# Side-chain chemistry of a minibinder against a pilus chaperone

An exposed β-strand poses a mixed chemical problem: its backbone needs hydrogen-bond partners, its nonpolar side chains need cover, and nearby charges must be accommodated. The target here, a fimbria/pilus periplasmic chaperone from Enterobacterales, presented such a site to a 75-residue minibinder.

Target sequence: MKKTSIYTFFVLTLLNSEYSSAAIALDRTRAIYEEGTKAISLKISNESNQLPYLAQAWIEDENFNKVTKPLLITPPIQRIEPGSKSMIRISSLPEVKDLPQDRETLFYFNLREIPPRSDKPNIMQIALQTRIKLFYRPSSIMTDSGKPWQNKLILTKEKNGYTVENPTGYYITIPDIQSYN

Starting binder sequence: ELEEIYKLNPKIYKKAEKMITADTGMTVEELAKEYEGFAEQLIDLIEFLEENDDEDYDYKLKVKVNKEGEEEEEE

Computed backbone of the complex, before any changes:
Amino acid sequence: MKKTSIYTFFVLTLLNSEYSSAAIALDRTRAIYEEGTKAISLKISNESNQLPYLAQAWIEDENFNKVTKPLLITPPIQRIEPGSKSMIRISSLPEVKDLPQDRETLFYFNLREIPPRSDKPNIMQIALQTRIKLFYRPSSIMTDSGKPWQNKLILTKEKNGYTVENPTGYYITIPDIQSYN
Amino acid sequence: ELEEIYKLNPKIYKKAEKMITADTGMTVEELAKEYEGFAEQLIDLIEFLEENDDEDYDYKLKVKVNKEGEEEEEE
């Protein structure tokens, strides 16, 4: 590499610290809030070693509308120092008693990073928002099953594939399966 | 330069490209020409996705553009 390339490499290293993106990571791919639990804690980490980020969190209902009950996020926003970890707590409000008690209720947990401001002109900043499924699980269905319920799915063969029926109160994840051509 | 980034991980590159275009309406090529540091941010995004991508994650991007004169950005 030329000596000019050495300077360019050095400058790019410095610019990397100012152009970091996709910095806040979440510790899980789904969350389950079981009734009777005082709170659950989701661990988050700032994977940038050089820039602080704000972490903004909120809950949506199954239709992607932002909600503030019956589950509560604490804190709704926080600063996370470079390379540091923190937590977001989810707790229940009394309104959880108004949810169906014979099945899980689907919510979404959202985590959006907010990068620090930059004084540099003509830059763009990419901020990642992570959305995962958040299930509220009433205690009444926990004691009934307690164990494997996935084998209760009802598969019905159709001309163009299968129809899946879930007679349980639990949400299921159907893995990505190589489909027919 | 973009071709070299693509070769690092073509699958994740395509995923990142779709996310960026969906939010901005611009191609990665257009953004790389117009904004300093875009290629580095694309690399960082690809690396993050390689370590954290799972089909249970639903990622969205928010892109904020800073032009001369700095704009307010709470949105």

All structures, and every gain, loss or tie in binding, were computed rather than measured. Each mutant was built from and compared with the parent sequence, meaning the best design up to that point. Residues belong to the binder unless labelled as the target's.

## The paired strand and its flanking loops

The binder's strand initially paired with target residues N122 to R131, with helix 4 packed alongside. The first mutant carried E34M, N52E and E68V. E34 had no stable target contact, N52 grazed target A25 and E47, and E68 rested on target P121. Relative to the parent sequence, the mutant was predicted to bind about the same, and it was set aside. V68 still met target P121, suggesting that this contact did not require a charge.

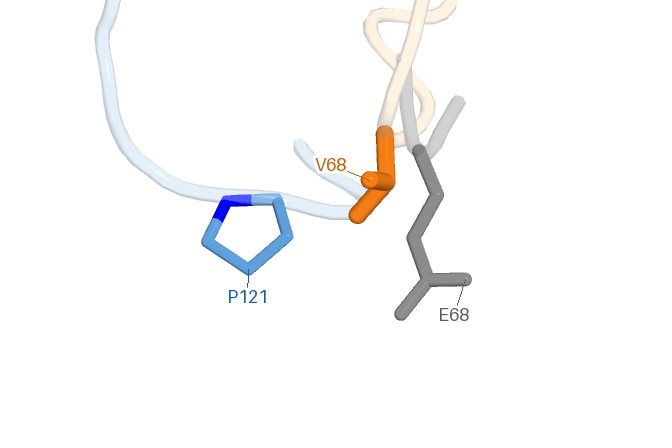
E68V beside target P121, with the old side chain gray, the new one orange and the target's residues blue. Throughout, dashed lines are the polar contacts of just the one model drawn; the text follows the consensus of the predictions, so the two can differ.

K62H was paired with E70K. K62 hydrogen-bonded through its backbone to target A127 and lay against the like-charged target R112, while E70 made no lasting contact. Placed in the parent sequence, the pair shifted predicted binding very favorably and was carried forward. H62 kept the backbone bond and packing and added a hydrogen bond to target Q129, whereas K70 stayed free. A mostly neutral histidine plausibly relieved repulsion, although the two mutations were not separated.

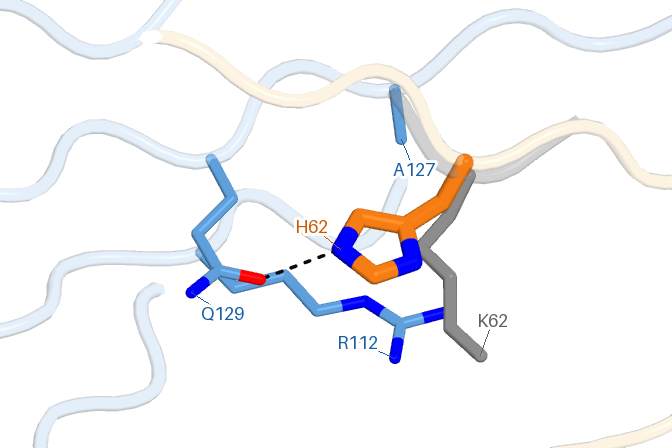
K62H with target R112, A127 and Q129.

## Helix 4 and the adjoining strand

L8F, D44K and K67T came next. L8 lay off the interface, D44 hydrogen-bonded to target S20 and the backbone of target S21, and K67 brushed target N122. This set fell far short of the parent sequence in modelled binding and was discarded. No reliable pose emerged, so disruption of the serine contacts remains only a possible cause.

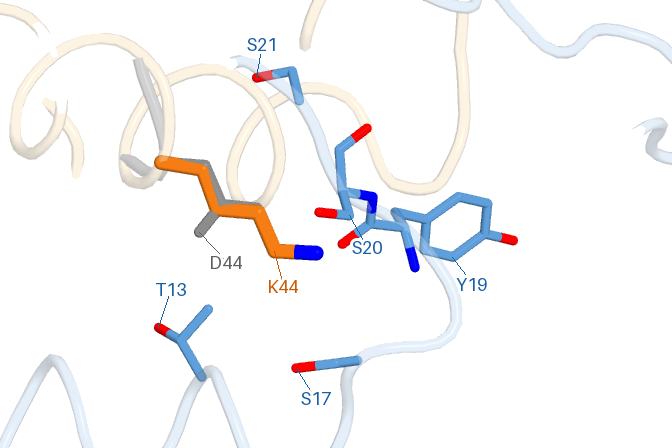
D44K, laid onto the earlier design's pose, near target Y19, S20 and S21.

Another mutant combined F48W, K60L and H62K. F48 lay against target A22, I24, A25 and L128, K60 paired with target Q129, and H62 hydrogen-bonded to that same glutamine. The combination appeared highly detrimental to predicted binding and was dropped. L60 preserved its contacts, but W48 lost target I24 and A25, and K62 exchanged the glutamine bond for a positive charge near target R112. Both a poorer ring fit and repulsion may have contributed.

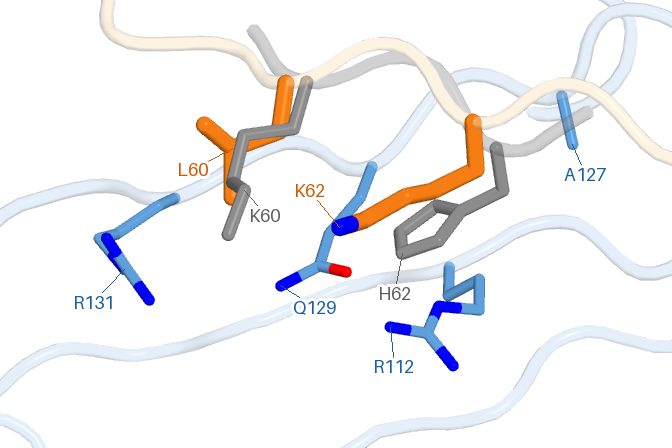
H62K and K60L with target R112, A127, Q129 and R131.

F48W and H62K were then joined by V65E, at a valine that skimmed target I123 and M124. For this binder, the trio hindered computed binding and was not kept. W48 gained a hydrogen bond to target E47, and E65 packed against target M124. These gains apparently could not offset the same losses of packing at position 48 and hydrogen bonding at 62.

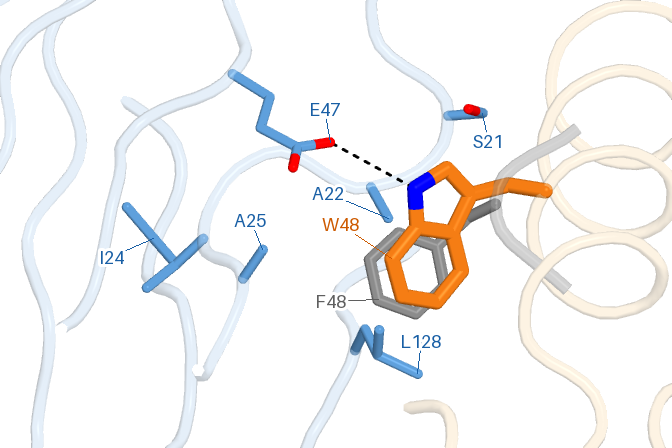
F48W among target A22, I24, A25, E47 and L128.

L42Y, D44Q and E50D all fell in helix 4. Of the original residues, only D44 consistently touched the target, at its S20 and S21. Benchmarked against the parent sequence, this mutant ranked higher for predicted binding and replaced it. Y42 reached target I126, Q44 retained the serine hydrogen bonds, and D50 made no stable contact. Elsewhere, D56 gained a salt bridge to target K133. Extra nonpolar cover may have helped, but no single mutation could be credited.

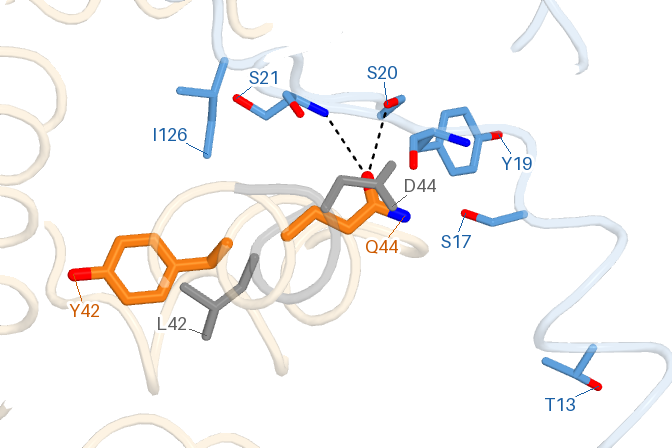
D44Q and L42Y with target Y19, S20, S21 and I126.

## The supporting helices and the nonpolar face

D23Q altered a helix 2 residue with no persistent target contact. Relative to the parent sequence, it was expected to bind better, and it was retained. Q23 also stayed off the target, but E36 and Q44 gained hydrogen bonds to target Y19. The effect was presumably indirect.

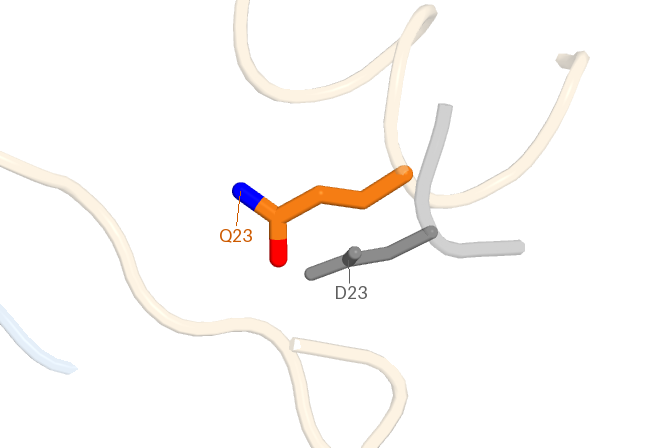
D23Q, with no target residue near enough to be drawn.

The next mutant carried L45Q, L61M and K67M. L45 lightly touched target S21, A22, I126 and L128, L61 packed against target L128, and K67 grazed target N122. In the parent sequence, these mutations shifted modelled binding very unfavorably and were rejected. Q45 hydrogen-bonded to target E113, M61 moved onto target I126, and E36 lost target Y19. Placing an amide in largely nonpolar surroundings may have cost more than its new bond returned.

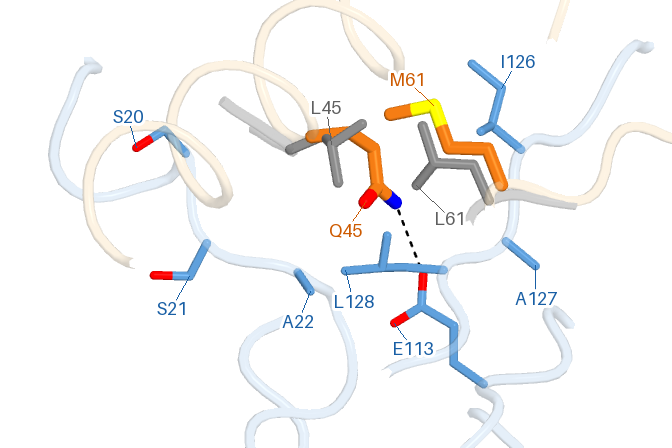
L45Q and L61M with target A22, E113, I126 and L128.

F38V replaced a ring that covered target M124 and I126. This single substitution greatly underperformed the parent sequence in predicted binding, so F38 stayed. V38 reached only target M124, the pose shifted, and E36 again lost target Y19. Valine was probably too short to bridge the nonpolar side chains and hold helix 4 in place.

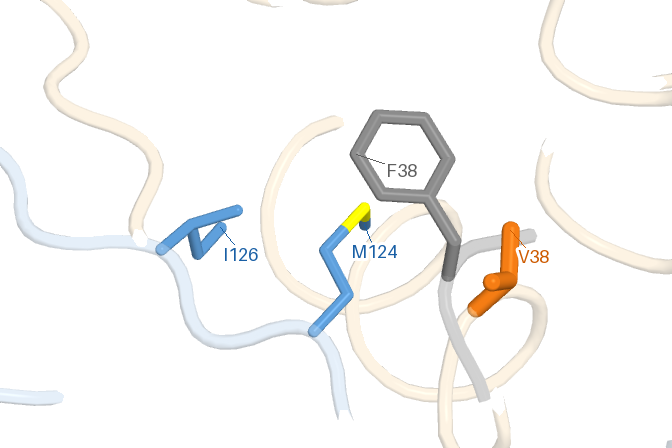
F38V with target M124 and I126.

E47L, Y59K and E73L followed. Y59 lay on target L128, while neither glutamate had a regular target partner. The set appeared severely detrimental to computed binding and was abandoned. The binder adopted a different pose, in which none of the new residues held a target contact. Loss of aromatic packing was a plausible cause, though the added leucines could also have mattered.

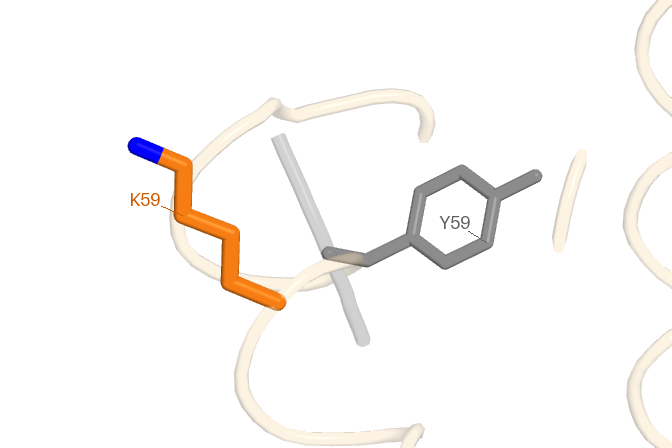
Y59K, with the old binder laid onto the new pose and no target residue near enough to be drawn.

L31A and L61V shortened leucines that contacted target M124 and L128, respectively. For this binder, the pair was predicted to be roughly binding-neutral, and the parent sequence stood. A31 still met target M124, while V61 only skimmed target I126 and A127. L45 now packed against target L128, perhaps compensating.

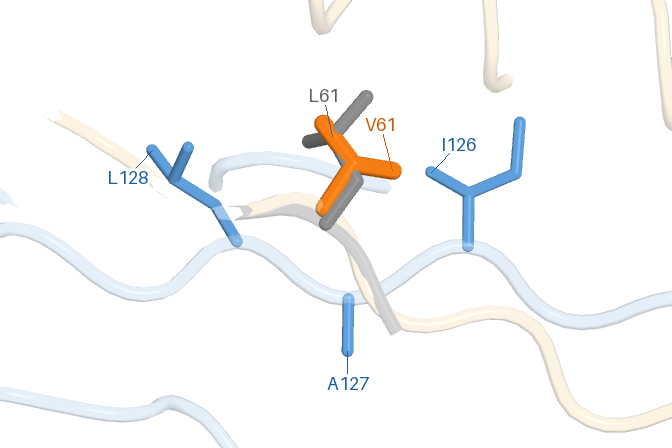
L61V with target I126, A127 and L128.

L31A and L61V were next combined with M19Q, at a helix 2 methionine outside the interface. Benchmarked against the parent sequence, this mutant ranked higher for modelled binding, and all three mutations were adopted. Q19 formed no stable target contact, though Q41 regained a hydrogen bond to target S21. Comparison with the preceding mutant pointed to M19Q as the useful change in this background, but its own contacts did not explain why.

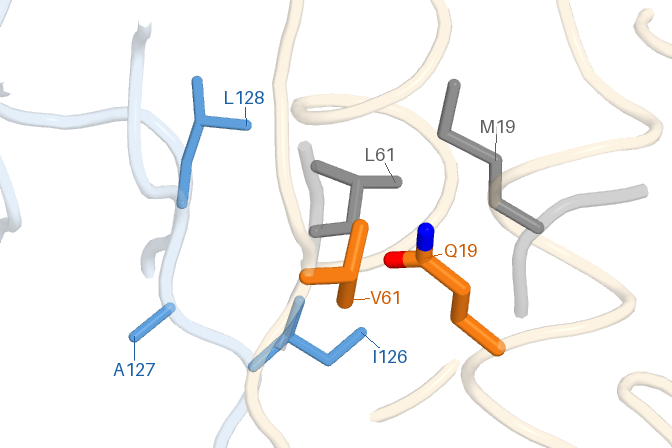
L61V and M19Q, shown with target I126, A127 and L128.

## Polar contacts along and around the strand

D54N, K67R and E68H altered both ends of the strand region. D54 hydrogen-bonded to target T29, K67 brushed target P121 and N122, and E68 shared a backbone hydrogen bond with target P121. Relative to the parent sequence, the mutant was expected to bind about equally, and it was not adopted. The new residues made only glancing contacts, suggesting that these peripheral bonds were dispensable.

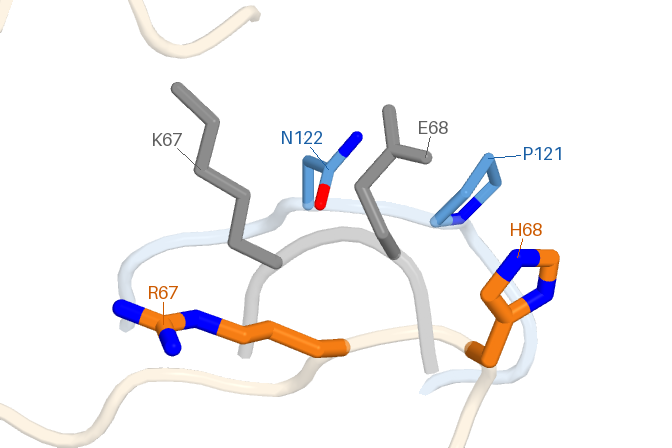
E68H and K67R near target P121 and N122, with the old binder laid onto the new pose.

H62K was then paired with K64A. H62 contacted target R112, A127 and Q129, and K64 bonded through its backbone to target Q125. Placed in the parent sequence, the pair shifted predicted binding unfavorably and was discarded. Both backbone bonds survived, but K62 lost the bond to target Q129 and sat near target R112. This again suggested a poor site for lysine, although K64A may have shared responsibility.

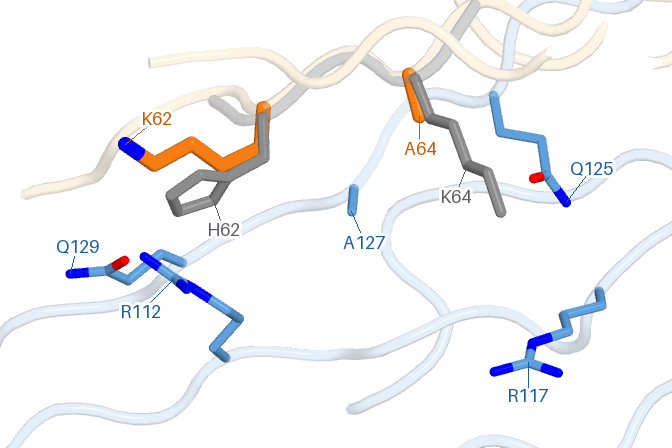
H62K and K64A with target R112, Q125, A127 and Q129.

Q41D was combined with D54Q. Q41 packed against target Y19, S20, S21 and I126 and hydrogen-bonded to the backbone of target M124 and I126, while D54 bonded to target T29. The set underperformed the parent sequence in computed binding and was not retained. Q54 kept its hydrogen bond, but D41 kept only the packing against target I126. Aspartate is shorter than glutamine and lacks its amide donor, which likely prevented it from bridging the target's loop and strand.

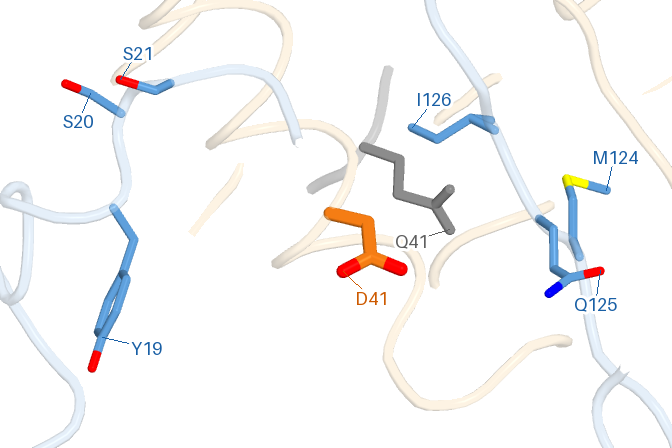
Q41D with target Y19, S20, S21, M124 and I126.

## The whole interface

The best design carried M19Q, D23Q, L31A, L42Y, D44Q, E50D, L61V, K62H and E70K. It was predicted to bind far better than the start, with a confidently modelled interface.

Final binder sequence: ELEEIYKLNPKIYKKAEKQITAQTGMTVEEAAKEYEGFAEQYIQLIEFLDENDDEDYDYKVHVKVNKEGKEEEEE

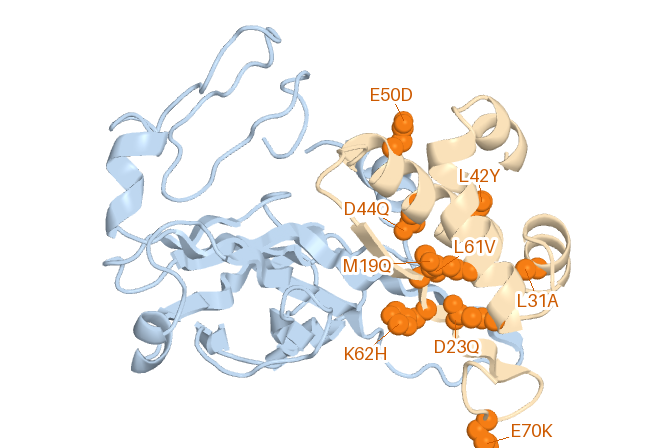
The final complex, with the target pale blue, the binder pale orange and side chains that differ from the start as orange spheres.

The predictions favored a binder strand, spanning positions 58 to 66, that paired with the target's backbone while aromatic F38, F48 and Y59 covered target M124, I126 and L128. They also favored designs with mostly neutral hydrogen-bonding side chains at the polar sites: histidine at 62 beside target R112 and Q129, and glutamines at 41 and 44 by the target's Y19–S21 loop. D56 supplied an acidic partner for target R30. Positions 31 and 61 tolerated smaller residues, 68 accepted varied ones, and glutamines at 19 and 23 seemed to help indirectly.

The clearest change to avoid was shrinking F38 to valine. On the less direct evidence of combined mutations, the predictions also disfavored lysine at 44, 59 or 62, tryptophan at 48, glutamine at 45 and aspartate at 41.